Side-chain changes in a minibinder against late endosomal/lysosomal adaptor and MAPK and MTOR activator 5

The starting design was an 85-residue minibinder that laid a long loop and two helices across its target, a Pseudoalteromonadaceae protein annotated as late endosomal/lysosomal adaptor and MAPK and MTOR activator 5. However plausible they look, all structures and binding effects here were computed, not measured.

Target sequence, possibly a single domain: MRIAHFNELTNVRSAAGSDADYDAISHQVARGVALLVESNGCYCVLRLDPDGLCVVCAAGKHLLKIAPCIVKLAVHHNAPSIIFHTRRPALARHLSAYNFKYEMTDKNGYLVFRMRSDDYGL

Starting binder sequence: NNDDDDAPFSEKNPNVSYFDHRPAEPSGVSPEEILRFFLSLIDFVRGLLLAKLEATGGSPEAKAEFAEFEVDAAAWLDRFRKAHQ

This is the structural model for those sequences.
């Protein structure tokens, strides 16, 4: 896993829900409140929220290879949880080796999944 | 044309994968907390790259990766400082 250069952010454009969401993600990364990382062709935007480590978006290859790195980072930082939002129920099934639990559907139709620190399994 | 709403992310589908997230600015997280988190992330990634340097005996590829990482980490810190005073 590496920190990707800002000019690589377009690699997550397919993962943004809209042009407005992509612009907001771009603004957060430009301000350093979110960070673009890359591993094995998978690009992720990471952000610290009050309730844990948020995987804002991810796109590219080999999600299952970057996922252990993200869990290890959450353990290293003592993040209380890892959170992602998706409109793709199949993503949660694809991550079935992890202890993500459905938490809620937000007002914009995104499924919210959370894995709490007790369930990191490290 | 296959719709992407139900397409799973997989290692064998390299052109499609994402988490959708409505990006709202986090509230209740101070600039100091954000800085501490990303410095912790940078320290974690540096450790992975140092382990790769050791495992490869300082291969040219691992050395270049480490050098690029230090440039990218410094650039992030500069953007953060400029945005948050």
């Amino acid at each position: 896993m590496r920190i990707a250069h800002f000019n690589e952010l377009t690699n997550v454009r397919s993962a943004a829900g809209s042009d407005a969401d992509y612009d907001a993600i771009s603004h957060q990364v430009a301000r350093g409140v979110a960070l673009l990382v890359e591993s094995n062709g998978c690009y992720c935007v990471l952000r610290l929220d009050p309730d844990g480590l948020c995987v804002v978006c991810a796109a590219g290859k080999h999600l299952l290879k970057i996922a252990p790195c993200i869990v290890k980072l959450a353990v290293h930082h003592n993040a209380p949880s890892i959170i992602f939002h998706t409109r793709r129920p199949a993503l949660a099934r694809h991550l079935s080796a992890y202890n993500f639990k459905y938490e809620m559907t937000d007002k914009n139709g995104y499924l919210v999944f959370r894995m709490r620190s007790d369930d990191y399994g490290l | 044309n296959n719709d992407d709403d139900d397409a799973p992310f997989s290692e064998k589908n390299p052109n499609v994968s994402y988490f959708d997230h409505r990006p709202a600015e986090p509230s209740g997280v101070s600039p100091e907390e954000i800085l501490r988190f990303f410095l912790s992330l940078i320290d974690f990634v540096r450790g992975l790259l140092l382990a790769k340097l050791e495992a490869t005996g300082g291969s040219p590829e691992a050395k270049a990766e480490f050098a690029e990482f230090e440039v990218d980490a410094a650039a992030w810190l500069d953007r953060f400082r400029k945005a948050h005073q």

Residues below belong to the binder unless labelled as the target's. In the loop, Y18, F19 and D20 made backbone hydrogen bonds to the target's strands. From the first helix, F37, L41 and F44 covered a largely nonpolar surface around target L35, L48 and L73, while the second helix lay over target I3 and G32. Each round altered the running best, initially this design.

Round 1 tried A7Y/F19L. A7 had no steady contact, while F19 sat in a hydrophobic pocket that included target V55, C57, F84 and L91. Computed binding hardly moved, and the starting design stayed. L19 lay outside the pocket against target D21, and Y7 grazed target H94. New packing by P8 and F9 may have offset the loss.

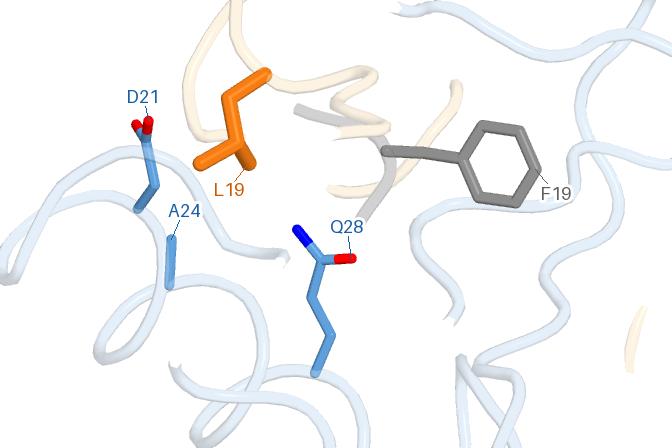
F19L near target D21, A24 and Q28, with the old binder laid onto the new pose, the old side chain gray, the new one orange and target residues blue. The close-ups each come from a single predicted structure, whose polar contacts are dashed; some don't hold up in repeat predictions, and the text doesn't count them.

Round 2 made V29W, at a loop valine resting on target L48, D49 and P50. The change was predicted to weaken binding and was dropped. Tryptophan kept those partners and added a hydrogen bond to the backbone of target D49, but W76 lost its bond to target G32. Accommodating the large ring may have disturbed the fit elsewhere.

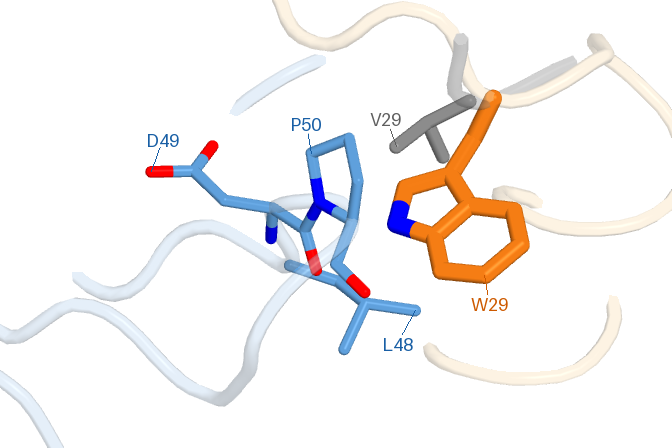
V29W beside target L48, D49 and P50.

Round 3, F19W/F37H, altered the pocket phenylalanine and a first-helix one that touched target L48, L53, L73 and H77. The variant was expected to be a weaker binder and was set aside. W19 packed only against target V56, and H37 only against target L48. Both sites lost nonpolar contact, so either could have been responsible.

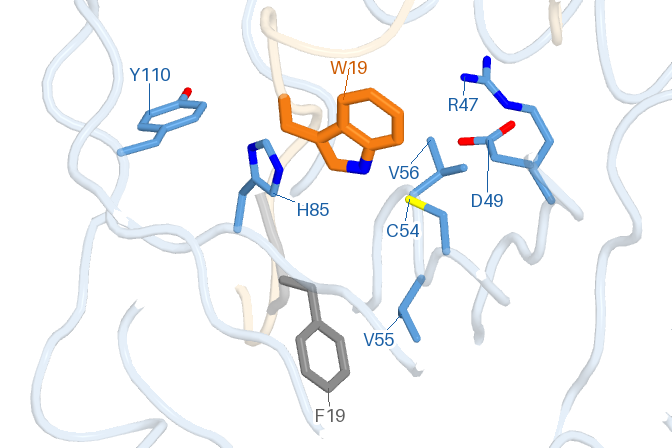
F19W near target C54, V56 and H85, with the old binder laid onto the new pose.

Round 4 introduced D20F/R22T in the loop. D20 touched target Y110 and shared a backbone hydrogen bond with target H85; R22 had no steady partner. Computed binding went up, making this the running best. F20 kept both interactions and reached target A16, D21 and I25, while T22 brushed target R47, D106 and N108. Burying a ring and removing a negative charge near target D21 probably helped, although neither change was tested alone.

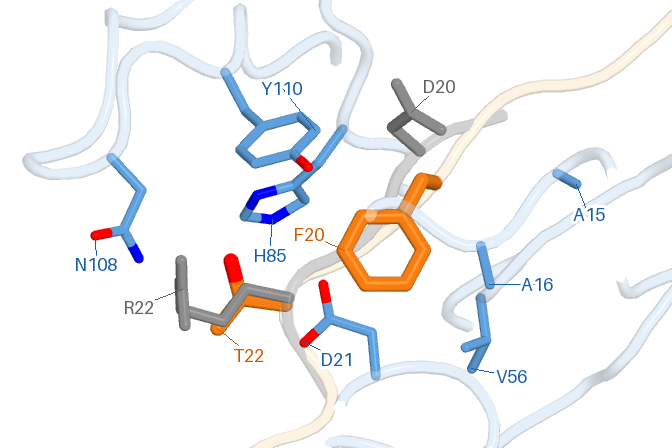
D20F/R22T with target A16, D21, H85, N108 and Y110.

Round 5 tested F37Q/W76S. F37 lay on target L48, L53 and H77, and W76, in the second helix, covered target G32 and L35. The pair was predicted to be severely damaging and was discarded. No reliable pose emerged, so new contacts could not be read. Smaller polar side chains presumably left both helices with too little hydrophobic surface.

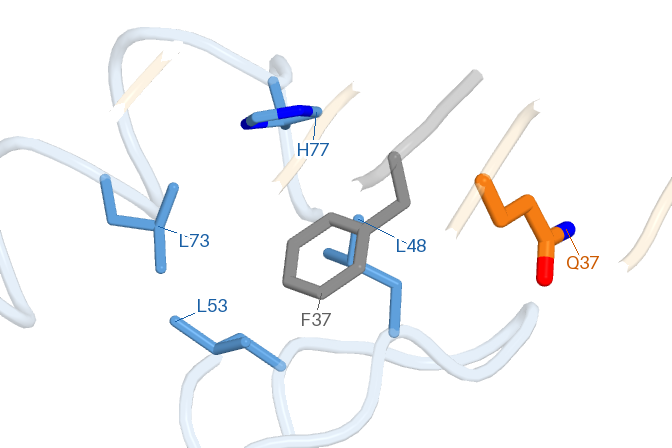
F37Q with target L48, L53, L73 and H77.

Round 6 brought F19Y/H21L. F19 filled its pocket, while H21 hydrogen-bonded to target R47 and H85 and paired with the backbone of target V56. The changes were predicted to be tolerated, without gain, and the running best stood. Y19 only skimmed target H85, L21 had no steady partner, and F20 lost its backbone bond. The contacts do not explain why these losses cost so little.

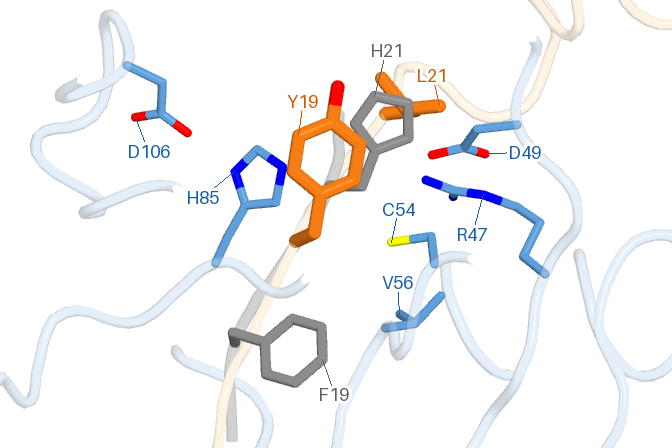
F19Y/H21L near target R47, V56 and H85, with the old binder laid onto the new pose.

Round 7 made A73V, where the second helix lightly touched target I3. Computed binding stayed level, so alanine remained. Valine made the same glancing contact, suggesting that this position was too peripheral for a slightly larger side chain to matter.

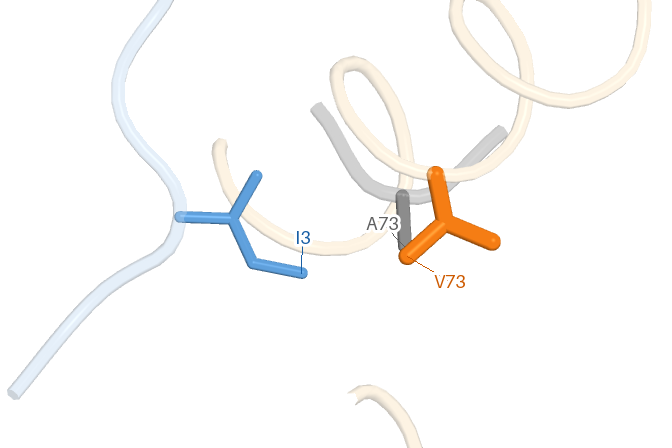
A73V beside target I3.

Round 8 combined H21F/E25A, replacing the hydrogen-bonding histidine and a loop glutamate that formed a salt bridge with target R31. Predicted binding was about the same, and neither change was kept. Both new residues made only faint contacts, while E11 gained hydrogen bonds to target H62 and L64. Those may have compensated, and surface salt bridges often contribute little because water competes for the charges.

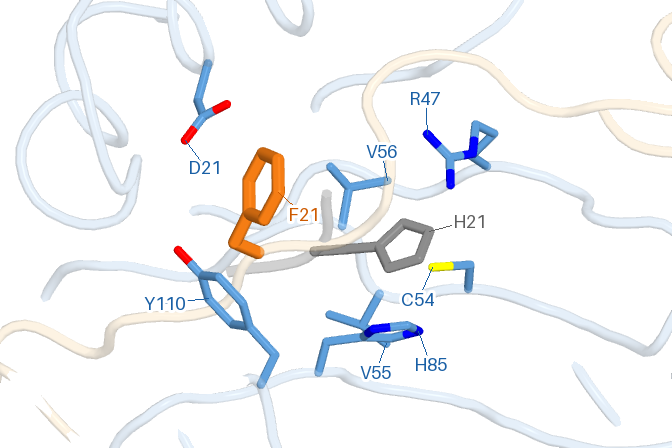
H21F near target R47, V56, H85 and Y110.

Round 9, P14N/P23A, replaced two loop prolines. P14 grazed target G60 and K61; P23 rested on target D21 and A24, its backbone bonded to target Q28. The pair was computed to be neutral and was not carried forward. N14 leaned on target K61, and A23 retained target D21 and the backbone bond, so neither proline ring seemed essential.

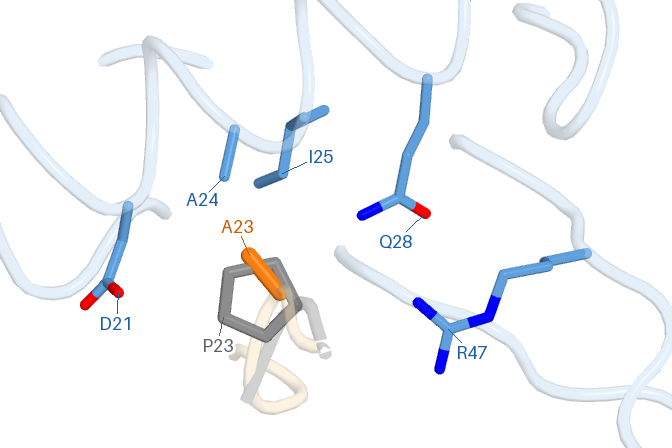
P23A with target D21, A24 and Q28.

Round 10 tried F38I in the first helix, where phenylalanine met target V33, A34 and L35. This single change was predicted to strengthen binding and joined the running best. I38 itself touched only target L35, but F37 now also reached that leucine, L41 reached target V37, and P23 reached target I25. The smaller side chain may have let its neighbours settle more closely.

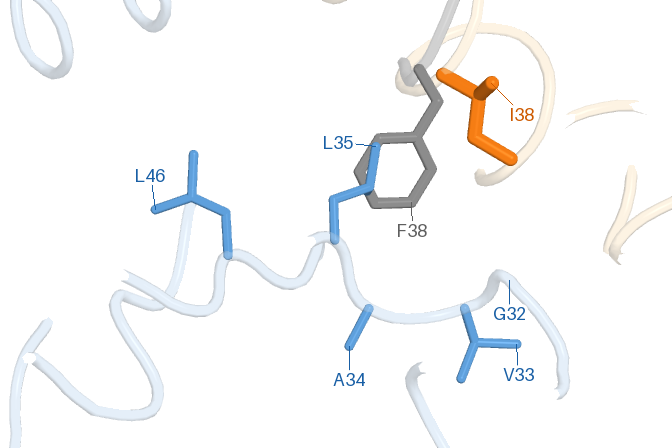
F38I beside target V33, A34 and L35.

Round 11 tested D3M/S27D in the loop. D3 had no steady contact, and S27 just reached target P50. Computed binding showed no clear change, leaving the running best in place. M3 brushed target R88, and D27 remained marginal. D6 and E11 gained contacts as F19 lost part of its pocket, perhaps an even trade within a flexible loop.

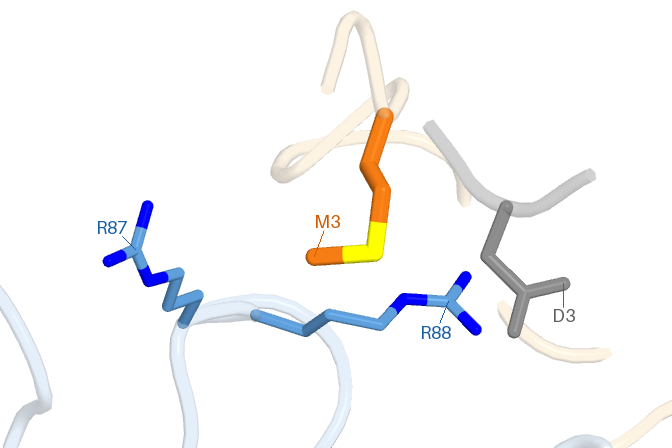
D3M near target R87 and R88, with the old binder laid onto the new pose.

Round 12 introduced I38Y/R79I. I38 sat against target L35, while R79, in the second helix, skimmed target F6, V29, A30 and R31. The combination was computed to be unfavorable and was dropped. Y38 still met target L35 and I79 grazed target A30, but I34 lost target V33. A ring at 38 may again have hindered close packing, though R79I could share the blame.

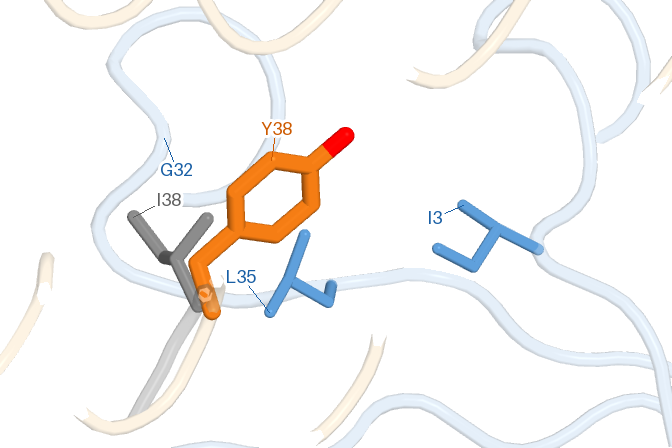
I38Y with target I3, G32 and L35.

Round 13 made D43S, at a first-helix aspartate hydrogen-bonded to target H76. Serine was predicted to be tolerated but no better, so aspartate stayed. S43 bonded to the same histidine, suggesting that the interaction did not need a negative charge.

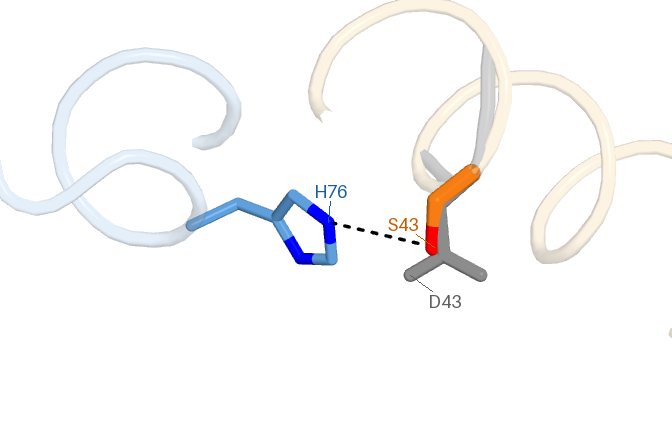
D43S beside target H76.

Round 14 combined F44D/A83S. F44 nestled among target M1, K72, L73 and H76, and A83 touched target R31 from the end of the second helix. Computed binding went down sharply, and the variant was discarded. It could not be placed on the target with confidence. Putting a charge where a ring had been buried was the likelier cause, though it was not isolated.

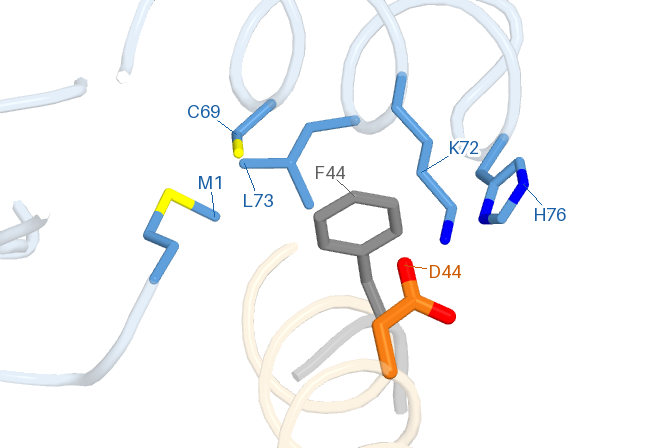
F44D with target M1, K72, L73 and H76.

Round 15 paired F19G/V29W. F19 occupied the hydrophobic pocket, and V29 lay on target L48, D49 and P50. The result was expected to be a far weaker binder and was not kept. G19 made only faint contacts, and F20 lost target Y110, although W29 bonded to the backbone of target L48 and D49. V29W alone had been unfavorable in an earlier background, and glycine may have added to the cost by loosening the loop.

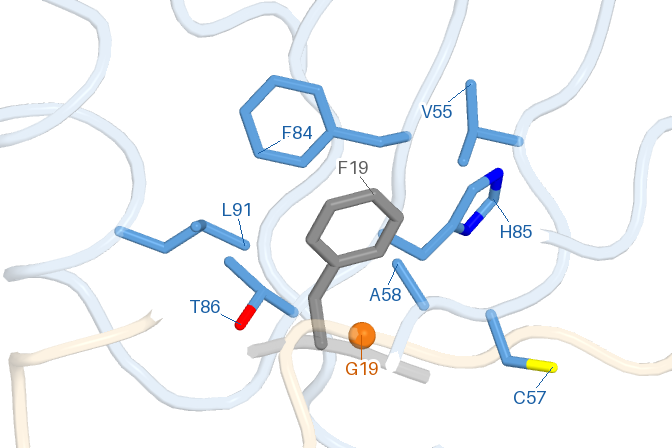
F19G with target V55, C57, F84 and L91.

Round 16 tried E11D/F37Y. In the loop, E11 had no steady partner, whereas F37 touched target L35, L48, L53, L73 and H77. The pair was predicted to weaken binding greatly, and the running best stood. D11 gained hydrogen bonds around target H62, but Y37 kept only target L48 and H77, and H21 lost its bonds to target V56 and H85. Tyrosine's hydroxyl probably suited this leucine-rich site poorly, consistent with the histidine and glutamine variants.

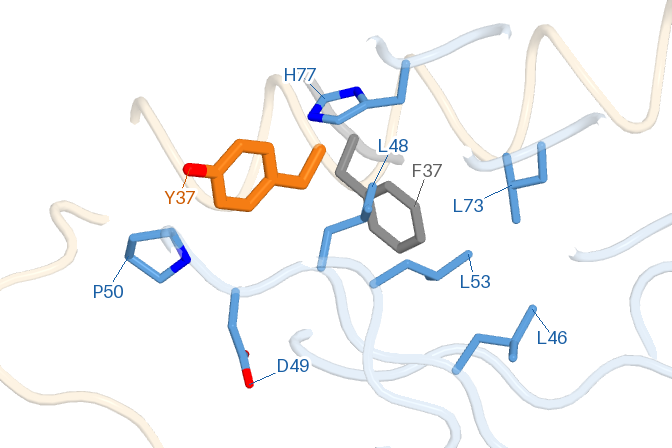
F37Y among target L48, L53, L73 and H77.

Round 17 made D72A/W76L in the second helix. D72 grazed target I3 and H5, while W76 covered target I3, G32 and L35. Together the changes were predicted to be advantageous and gave a new running best. A72 packed against target I3 and L76 against target L35, so compact nonpolar side chains may have fitted this surface better. The distant loop also shifted: F19 moved to target A15 and A16, and F20 took over the pocket. The gain cannot be assigned to either change alone, and the shift may have contributed.

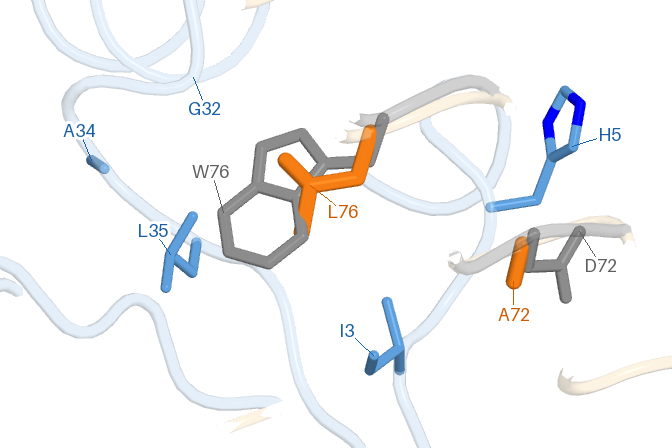
D72A/W76L with target I3, H5, G32 and L35.

Round 18 tested F20I/L76F. F20 now contacted target V55, V56, C57, A58, F84 and L91, and L76 touched target L35. Computed binding went down, and both changes were dropped. I20 lay outside the pocket on target A15, A16 and D21, and F19 lost a backbone bond to target T86. F76 added target G32 and A34. The rearranged loop, the return of a bulky ring at 76, or both could explain the decline.

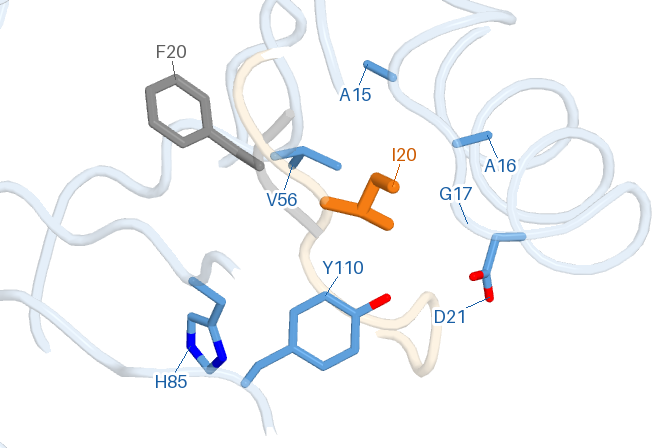
F20I near target A15, A16, D21 and V56.

The best design overall came from round 17. It carried D20F/R22T/F38I/D72A/W76L, had a confidently modelled interface, and was predicted to bind far more strongly than the start.

Final binder sequence: NNDDDDAPFSEKNPNVSYFFHTPAEPSGVSPEEILRFILSLIDFVRGLLLAKLEATGGSPEAKAEFAEFEVAAAALLDRFRKAHQ

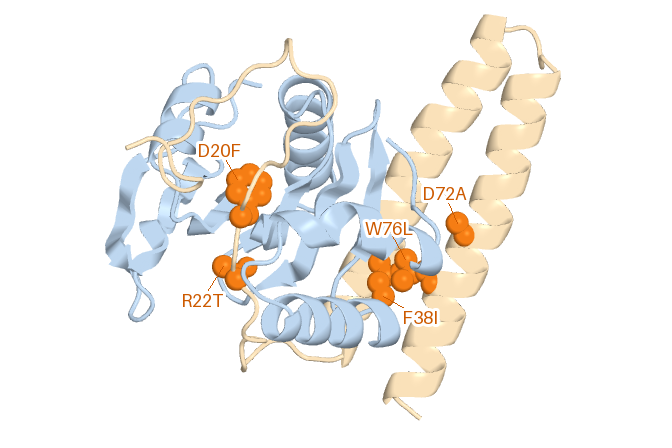
The whole final complex, with the target pale blue, the binder pale orange and side chains that differ from the start as orange spheres.

For this target, the predictions favored a hydrophobic helical face, with F37, L41 and F44 covering the surface around target L35, L48 and L73. Every variant with a more polar residue at 37 or 44 lost computed binding, although each carried a second change. Around that core, they favored compact nonpolar side chains: isoleucine at 38, the only gain traced to a single change, and alanine at 72 together with leucine at 76. Valine was preferred to tryptophan at 29.

In the loop, the predictions favored phenylalanine at 20, introduced with threonine at 22, and backbone hydrogen bonds along the target's strands. Either F19 or F20 could fill the pocket by target V55, F84 and L91, but the loop's pose varied and some variants left the pocket at no computed cost, so its details deserve less trust. The changes to avoid were polar groups in the helical core, bulky rings at 29 and 38 and, less certainly, glycine at 19.